A nanobody against NEDD8, one substitution at a time

The target is NEDD8, a small ubiquitin-like protein that cells attach to other proteins, notably the cullins. The binder is a nanobody, a single antibody domain that makes most of its contacts through three loops, CDR1, CDR2 and CDR3. Residues are numbered sequentially along each chain as shown.

Target sequence: MLIKVKTLTGKEIEIDIEPTDKVERIKERVEEKEGIPPQQQRLIYSGKQMNDEKTAADYKIQGGSVLHLVLALRGGEVLHCPTSLLLTL

Starting nanobody: EVQLQASGGGFVQPGGSLRLSCAASGATFRVLESGWFRQAPGKEREFVSAIDGEDDDAHYYADSVKGRFTISRDNSKNTVYLQMNSLRAEDTATYYCAWQVILSDGIPRYYWGQGTQVTVSS

No laboratory affinity measurement supports anything said here about binding: the structures and the outcomes alike are computed predictions.

In the starting model, the nanobody sits on a target surface that is part greasy, part positively charged. The greasy part includes the target's Leu8, Ile44, His68 and Val70; the charged part includes its Arg42 and Arg74, with Leu73 close by. From CDR1, the binder's Glu33 forms salt bridges with both target arginines, and Leu32 rests on target Ile44 and Gln49. From CDR2, Asp52 forms another salt bridge with target Arg42. From CDR3, Gln100 hydrogen-bonds near target Arg42 and Leu71, while Ile102, Ile107, Pro108 and Tyr110 cover greasy ground. Each step below makes one substitution in the best design so far, called the reference.

The first step is glutamate 33 to methionine, in CDR1. It is predicted to bind much more weakly, so the starting design remains the reference. In the reference, Glu33 pairs with target Arg42 and Arg74, hydrogen-bonds to the backbone of target Leu73 and Arg74, and touches the Leu73 side chain. The variant yields no placement that can be trusted. Methionine has no charge to offer two arginines, which probably explains the loss.

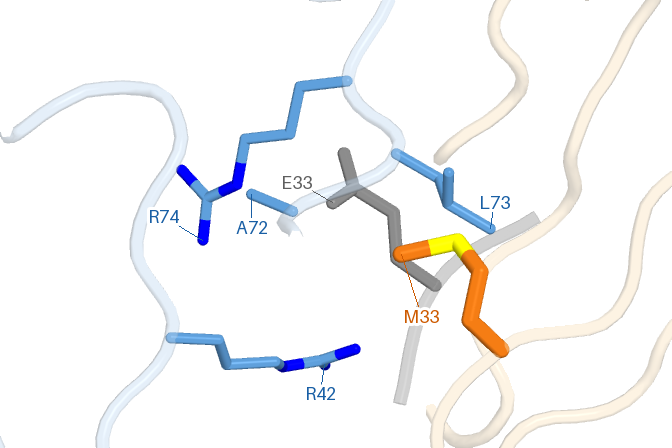
Glutamate 33 (gray) to methionine (orange), with target residues Arg42, Ala72, Leu73 and Arg74 in blue. Only one of the repeated predictions is pictured each time, with dashes for its possible hydrogen bonds; the text goes by what most predictions agree on, which may be fewer bonds.

The next step is glutamine 100 to tyrosine, in CDR3. It underperforms the reference in silico, and the reference stands. Gln100 hydrogen-bonds to target Arg42 and to the backbone of target Leu71, and lies against target Leu73. Tyrosine keeps the Leu71 bond and the Leu73 contact and adds target Leu8 and Val70, but loses the bond to Arg42. The contact changes do not settle why this is worse; the larger ring may simply fit less well.

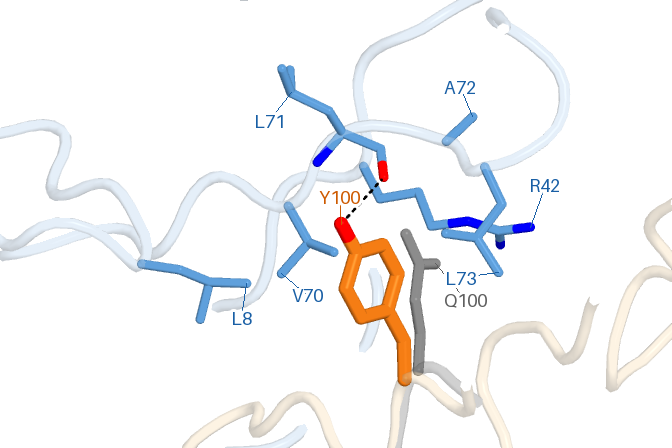
Glutamine 100 to tyrosine, with target residues Leu8, Arg42, Val70, Leu71, Ala72 and Leu73.

At the same position, the next step is glutamine 100 to methionine. The calculation finds it about level with the reference, which is therefore kept. Methionine gives up both of glutamine's hydrogen bonds and the contact with target Leu73, and rests on target Arg42 and Val70 instead. New greasy contact plausibly makes up for the lost polar contact.

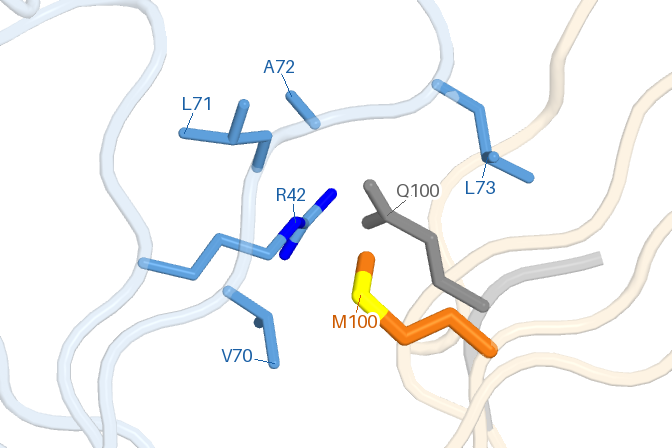
Glutamine 100 to methionine, with target residues Arg42, Val70, Leu71, Ala72 and Leu73.

The next step moves to CDR2 with alanine 50 to tryptophan. It is strongly disfavored by the calculation, and the reference is unchanged. Ala50 is a tiny side chain that only grazes target Leu73 and Arg74. With tryptophan, the model finds no reliable way to seat the binder. The likely reason is size: one of the smallest side chains gives way to the largest at a spot close to the target.

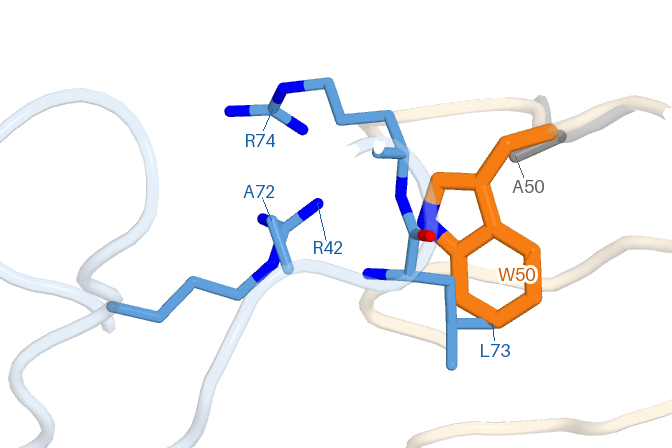
Alanine 50 to tryptophan, laid onto the earlier design's pose, with target residues Arg42, Ala72, Leu73 and Arg74.

Back in CDR1, the next step is glutamate 33 to isoleucine. It is predicted to diminish binding greatly, and the reference holds. Glu33's salt bridges with target Arg42 and Arg74 cannot be made by isoleucine, which is purely greasy, and the predicted complex is again too uncertain to read contacts from. As with methionine, the missing negative charge is the probable cause.

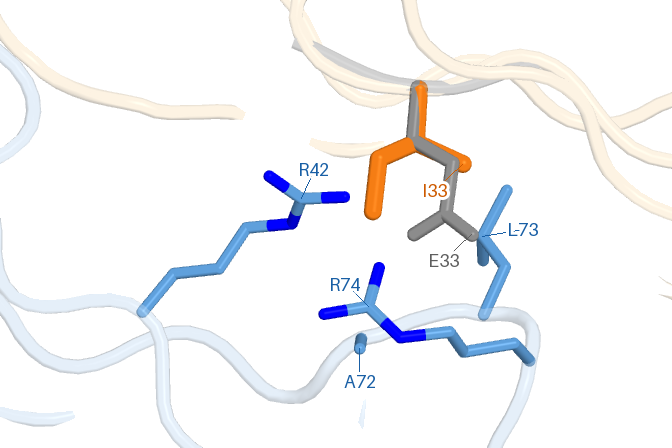
Glutamate 33 to isoleucine, laid onto the earlier design's pose, with target residues Arg42, Ala72, Leu73 and Arg74.

The next step is glutamine 100 to arginine, in CDR3. It falls far behind the reference in silico and is not carried forward. Gln100 is neutral and hydrogen-bonds to target Arg42; arginine brings a positive charge to the same neighborhood, and the model loses confidence in how the two proteins meet. Repulsion between like charges is a reasonable inference.

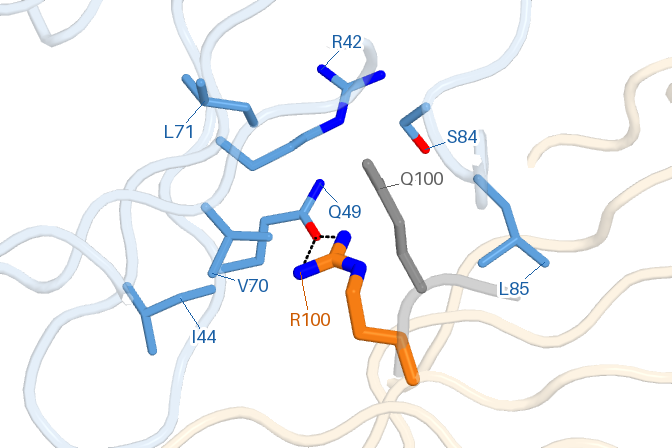
Glutamine 100 to arginine, with target residues Arg42, Ile44, Gln49, Val70, Leu71, Ser84 and Leu85.

Next comes glutamate 33 to tryptophan. It is predicted to bind much more weakly, leaving the reference as it was. Tryptophan offers a broad aromatic surface, but no negative charge for target Arg42 and Arg74, and no dependable pose emerges. Lost charge again fits the result, and the extra bulk may add to it.

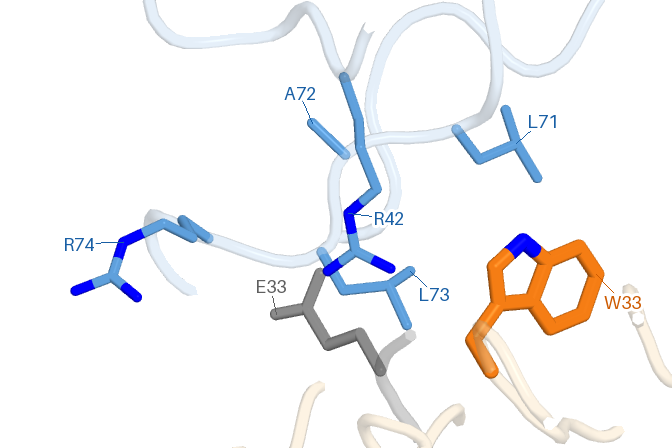
Glutamate 33 to tryptophan, with target residues Arg42, Leu71, Ala72, Leu73 and Arg74.

The next step is proline 108 to isoleucine, in CDR3. It is disfavored by the calculation, and the reference stays. Pro108 covers target Ile44, His68 and Val70. Isoleucine keeps only Val70 of these and picks up target Leu8, while the whole binder shifts. Elsewhere, Glu33 loses its hydrogen bond to the backbone of target Arg74, and Gln100 leaves target Leu73. Isoleucine is greasy too, so greasiness alone does not seem to replace proline here.

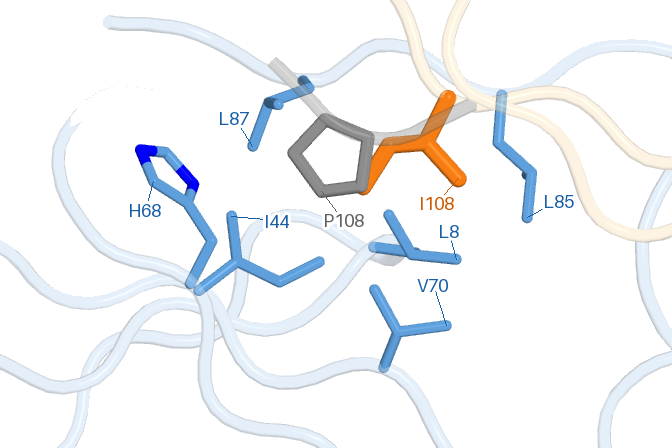
Proline 108 to isoleucine, with target residues Leu8, Ile44, His68, Val70, Leu85 and Leu87.

The next step is serine 34 to methionine, in CDR1. It is predicted to bind more tightly, and it becomes the new reference. Ser34 only grazes target Leu73, and so does methionine. Nearby, Ala50 now rests on target Leu73, while Glu33 loses its salt bridge and backbone hydrogen bond with target Arg74, keeping its salt bridge with Arg42. On balance, these contacts do not explain the gain.

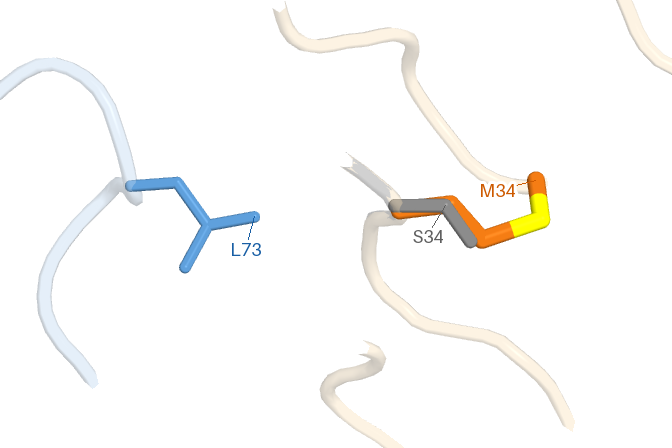
Serine 34 to methionine, with target residue Leu73.

From this reference, the next step is proline 108 to arginine. It is predicted to diminish binding greatly, and methionine 34 alone is carried on. Pro108 still covers target Ile44, His68 and Val70. With arginine there, the modelled complex is no longer dependable. A long, charged side chain is a poor match for such a greasy patch, which is the likely trouble.

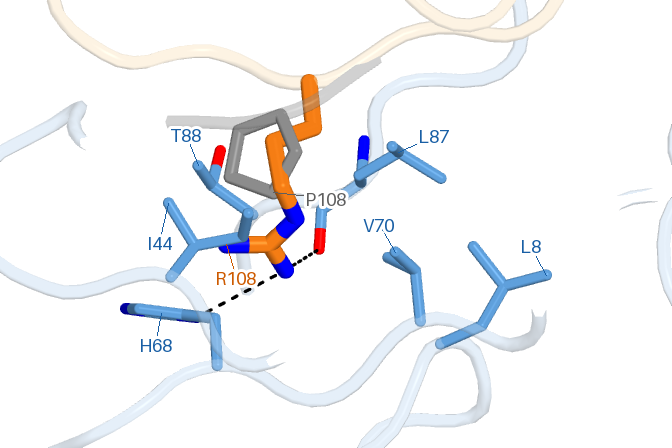
Proline 108 to arginine, with target residues Leu8, Ile44, His68, Val70, Leu87 and Thr88.

The next step is proline 108 to serine. It underperforms the reference by a wide margin in silico, so the reference is kept. Serine only brushes target Leu8, abandoning Ile44, His68 and Val70. Binder Ile102 also lets go of target Ile44 and Gly47, although Glu33 regains its salt bridge with target Arg74. Serine is small and polar, so it probably cannot fill proline's greasy role.

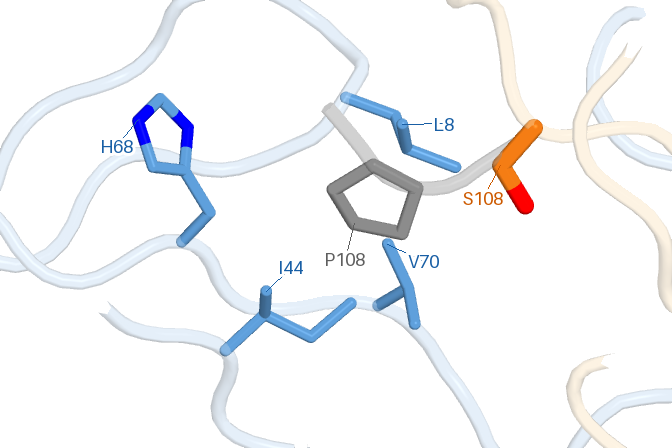
Proline 108 to serine, with target residues Leu8, Ile44, His68 and Val70.

The next step is glutamate 33 to tyrosine. It is strongly disfavored by the calculation, and the reference does not change. Glu33 now pairs with target Arg42 alone, hydrogen-bonds to the backbone of target Leu73 and touches its side chain. Tyrosine has a polar group but is normally uncharged, and no clear binding mode comes out of the model. Polarity without negative charge appears insufficient.

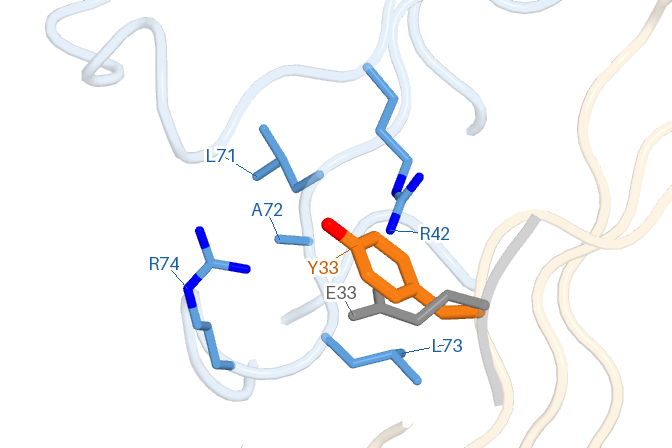
Glutamate 33 to tyrosine, laid onto the earlier design's pose, with target residues Arg42, Leu71, Ala72, Leu73 and Arg74.

The same residue changes again in the next step, glutamate 33 to histidine. It is predicted to bind much more weakly, and the reference remains. Histidine is neutral or positive, never negative, so it cannot take over the salt bridge with target Arg42. The model gives no pose worth interpreting, and the missing negative charge is once more the simplest inference.

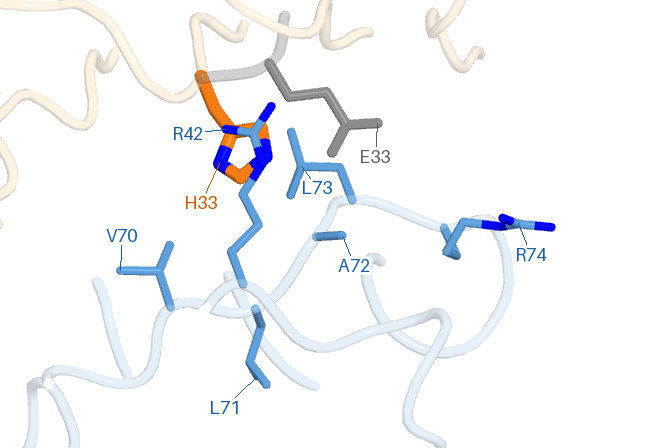
Glutamate 33 to histidine, with target residues Arg42, Val70, Leu71, Ala72, Leu73 and Arg74.

The next step is isoleucine 102 to threonine, in CDR3. It is predicted to diminish binding, so the reference stays in place. Ile102 lies against target Ile44 and Gly47. Threonine swaps that for a hydrogen bond to the backbone of Gly47, and the pose shifts. The lost greasy contact with target Ile44 probably costs more than the new bond returns.

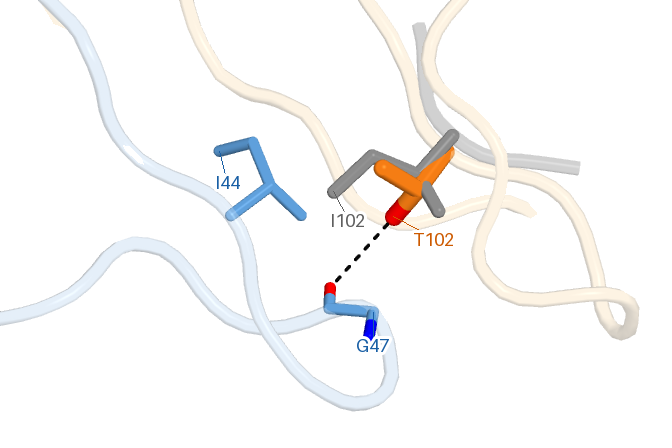
Isoleucine 102 to threonine, with target residues Ile44 and Gly47.

The next step is leucine 32 to aspartate, in CDR1. It underperforms in silico, and the reference is retained. Leu32 rests on target Ile44. Aspartate leaves it, forms a salt bridge with target Arg42 and touches target Gln49, while its own backbone hydrogen-bonds to Arg42. Meanwhile Gln100 loses its contacts with target Leu71 and Leu73. A new salt bridge evidently does not guarantee a better prediction; giving up greasy contact is a plausible cost.

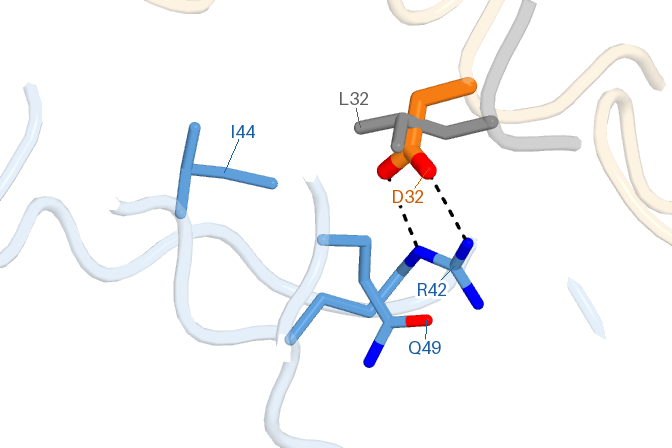
Leucine 32 to aspartate, with target residues Arg42, Ile44 and Gln49.

The next step is proline 108 to asparagine. It is strongly disfavored by the calculation, and the reference carries on. Asparagine is polar where proline meets target Ile44, His68 and Val70, and the model cannot place the complex with confidence. As with serine, polarity on greasy ground is the likely problem.

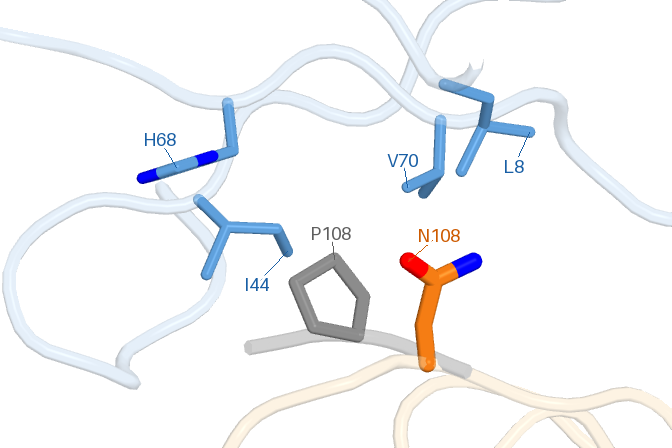
Proline 108 to asparagine, with target residues Leu8, Ile44, His68 and Val70.

The next step is tyrosine 110 to alanine, in CDR3. It outperforms the reference in silico and takes its place, so methionine 34 and alanine 110 now go forward together. Tyr110 touches target Leu8, Val70 and Cys81 and hydrogen-bonds to the backbone of Leu71; alanine merely grazes Leu8. The one gain is a hydrogen bond from Leu32's backbone to target Arg42. The contact list does not account for the improvement, though relief from a bulky ring is possible.

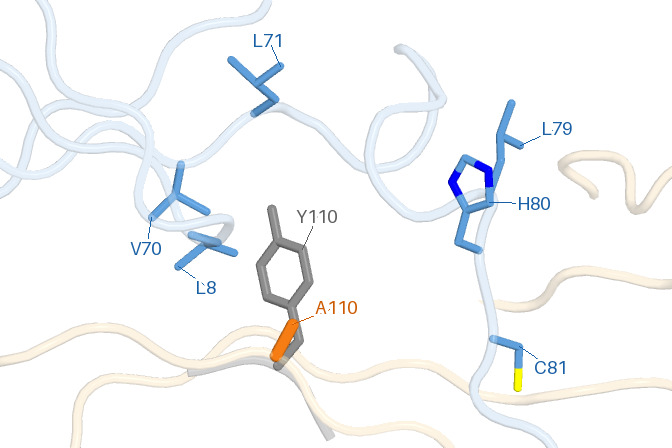
Tyrosine 110 to alanine, with target residues Leu8, Val70, Leu71, Leu79, His80 and Cys81.

The next step is leucine 32 to lysine. It is predicted to bind much more weakly, and the reference is unchanged. Leu32 now rests on target Ile44, Gln49 and Val70, with its backbone bonded to target Arg42. Lysine puts a positive charge near that arginine and gives up leucine's greasy character, and no credible pose results. Both changes plausibly hurt.

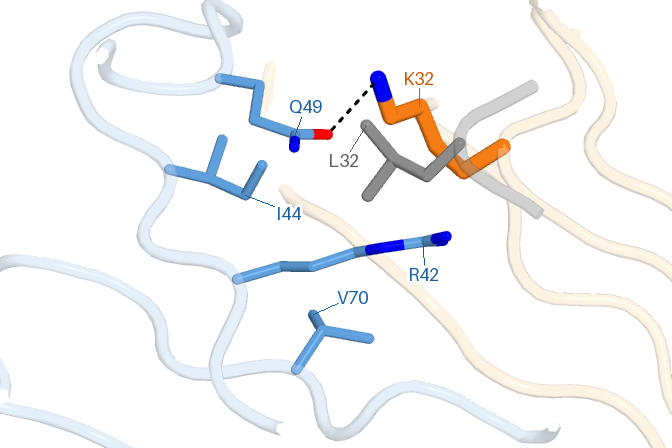
Leucine 32 to lysine, with target residues Arg42, Ile44, Gln49 and Val70.

That was the last step. The best design overall carries two substitutions, serine 34 to methionine and tyrosine 110 to alanine, and is predicted to bind far more tightly than the starting nanobody.

Final nanobody: EVQLQASGGGFVQPGGSLRLSCAASGATFRVLEMGWFRQAPGKEREFVSAIDGEDDDAHYYADSVKGRFTISRDNSKNTVYLQMNSLRAEDTATYYCAWQVILSDGIPRAYWGQGTQVTVSS

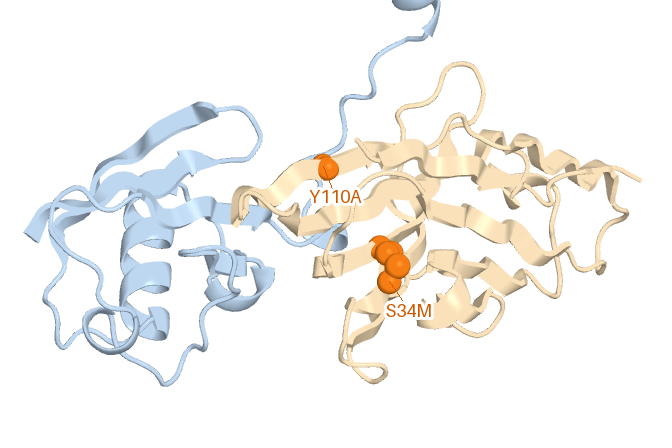
The whole final complex, with the target in pale blue, the binder in pale orange and the two changed side chains, methionine 34 and alanine 110, as orange spheres.

What does this target want from a binder? The predictions favor a negative charge facing the target's Arg42. Glutamate 33 supplies it, and all five replacements tried, whether greasy, aromatic or histidine, are predicted to be far worse. Aspartate 52 also pairs with Arg42 in the final model, but it was never varied, so its importance is untested.

Beside that charge, the predictions favor greasy side chains over the target's Ile44, His68 and Val70. Proline is the best residue tried at 108: isoleucine is worse, and serine, asparagine and arginine are far worse. Isoleucine 102 is preferred to threonine, and leucine 32 to either aspartate or lysine. Position 100 tolerates glutamine or methionine about equally, while tyrosine is worse and arginine far worse.

Small can also be good. Alanine 50 is much preferred to tryptophan, and alanine 110 to tyrosine. Methionine is favored over serine at 34, though the contacts leave the reason for the gains at 34 and 110 open.

What the predictions advise against is adding positive charge near Arg42, placing polar side chains on the greasy patch, and assuming that more contacts mean better binding. Tyrosine 100 gains contacts and scores worse; alanine 110 loses them and does better.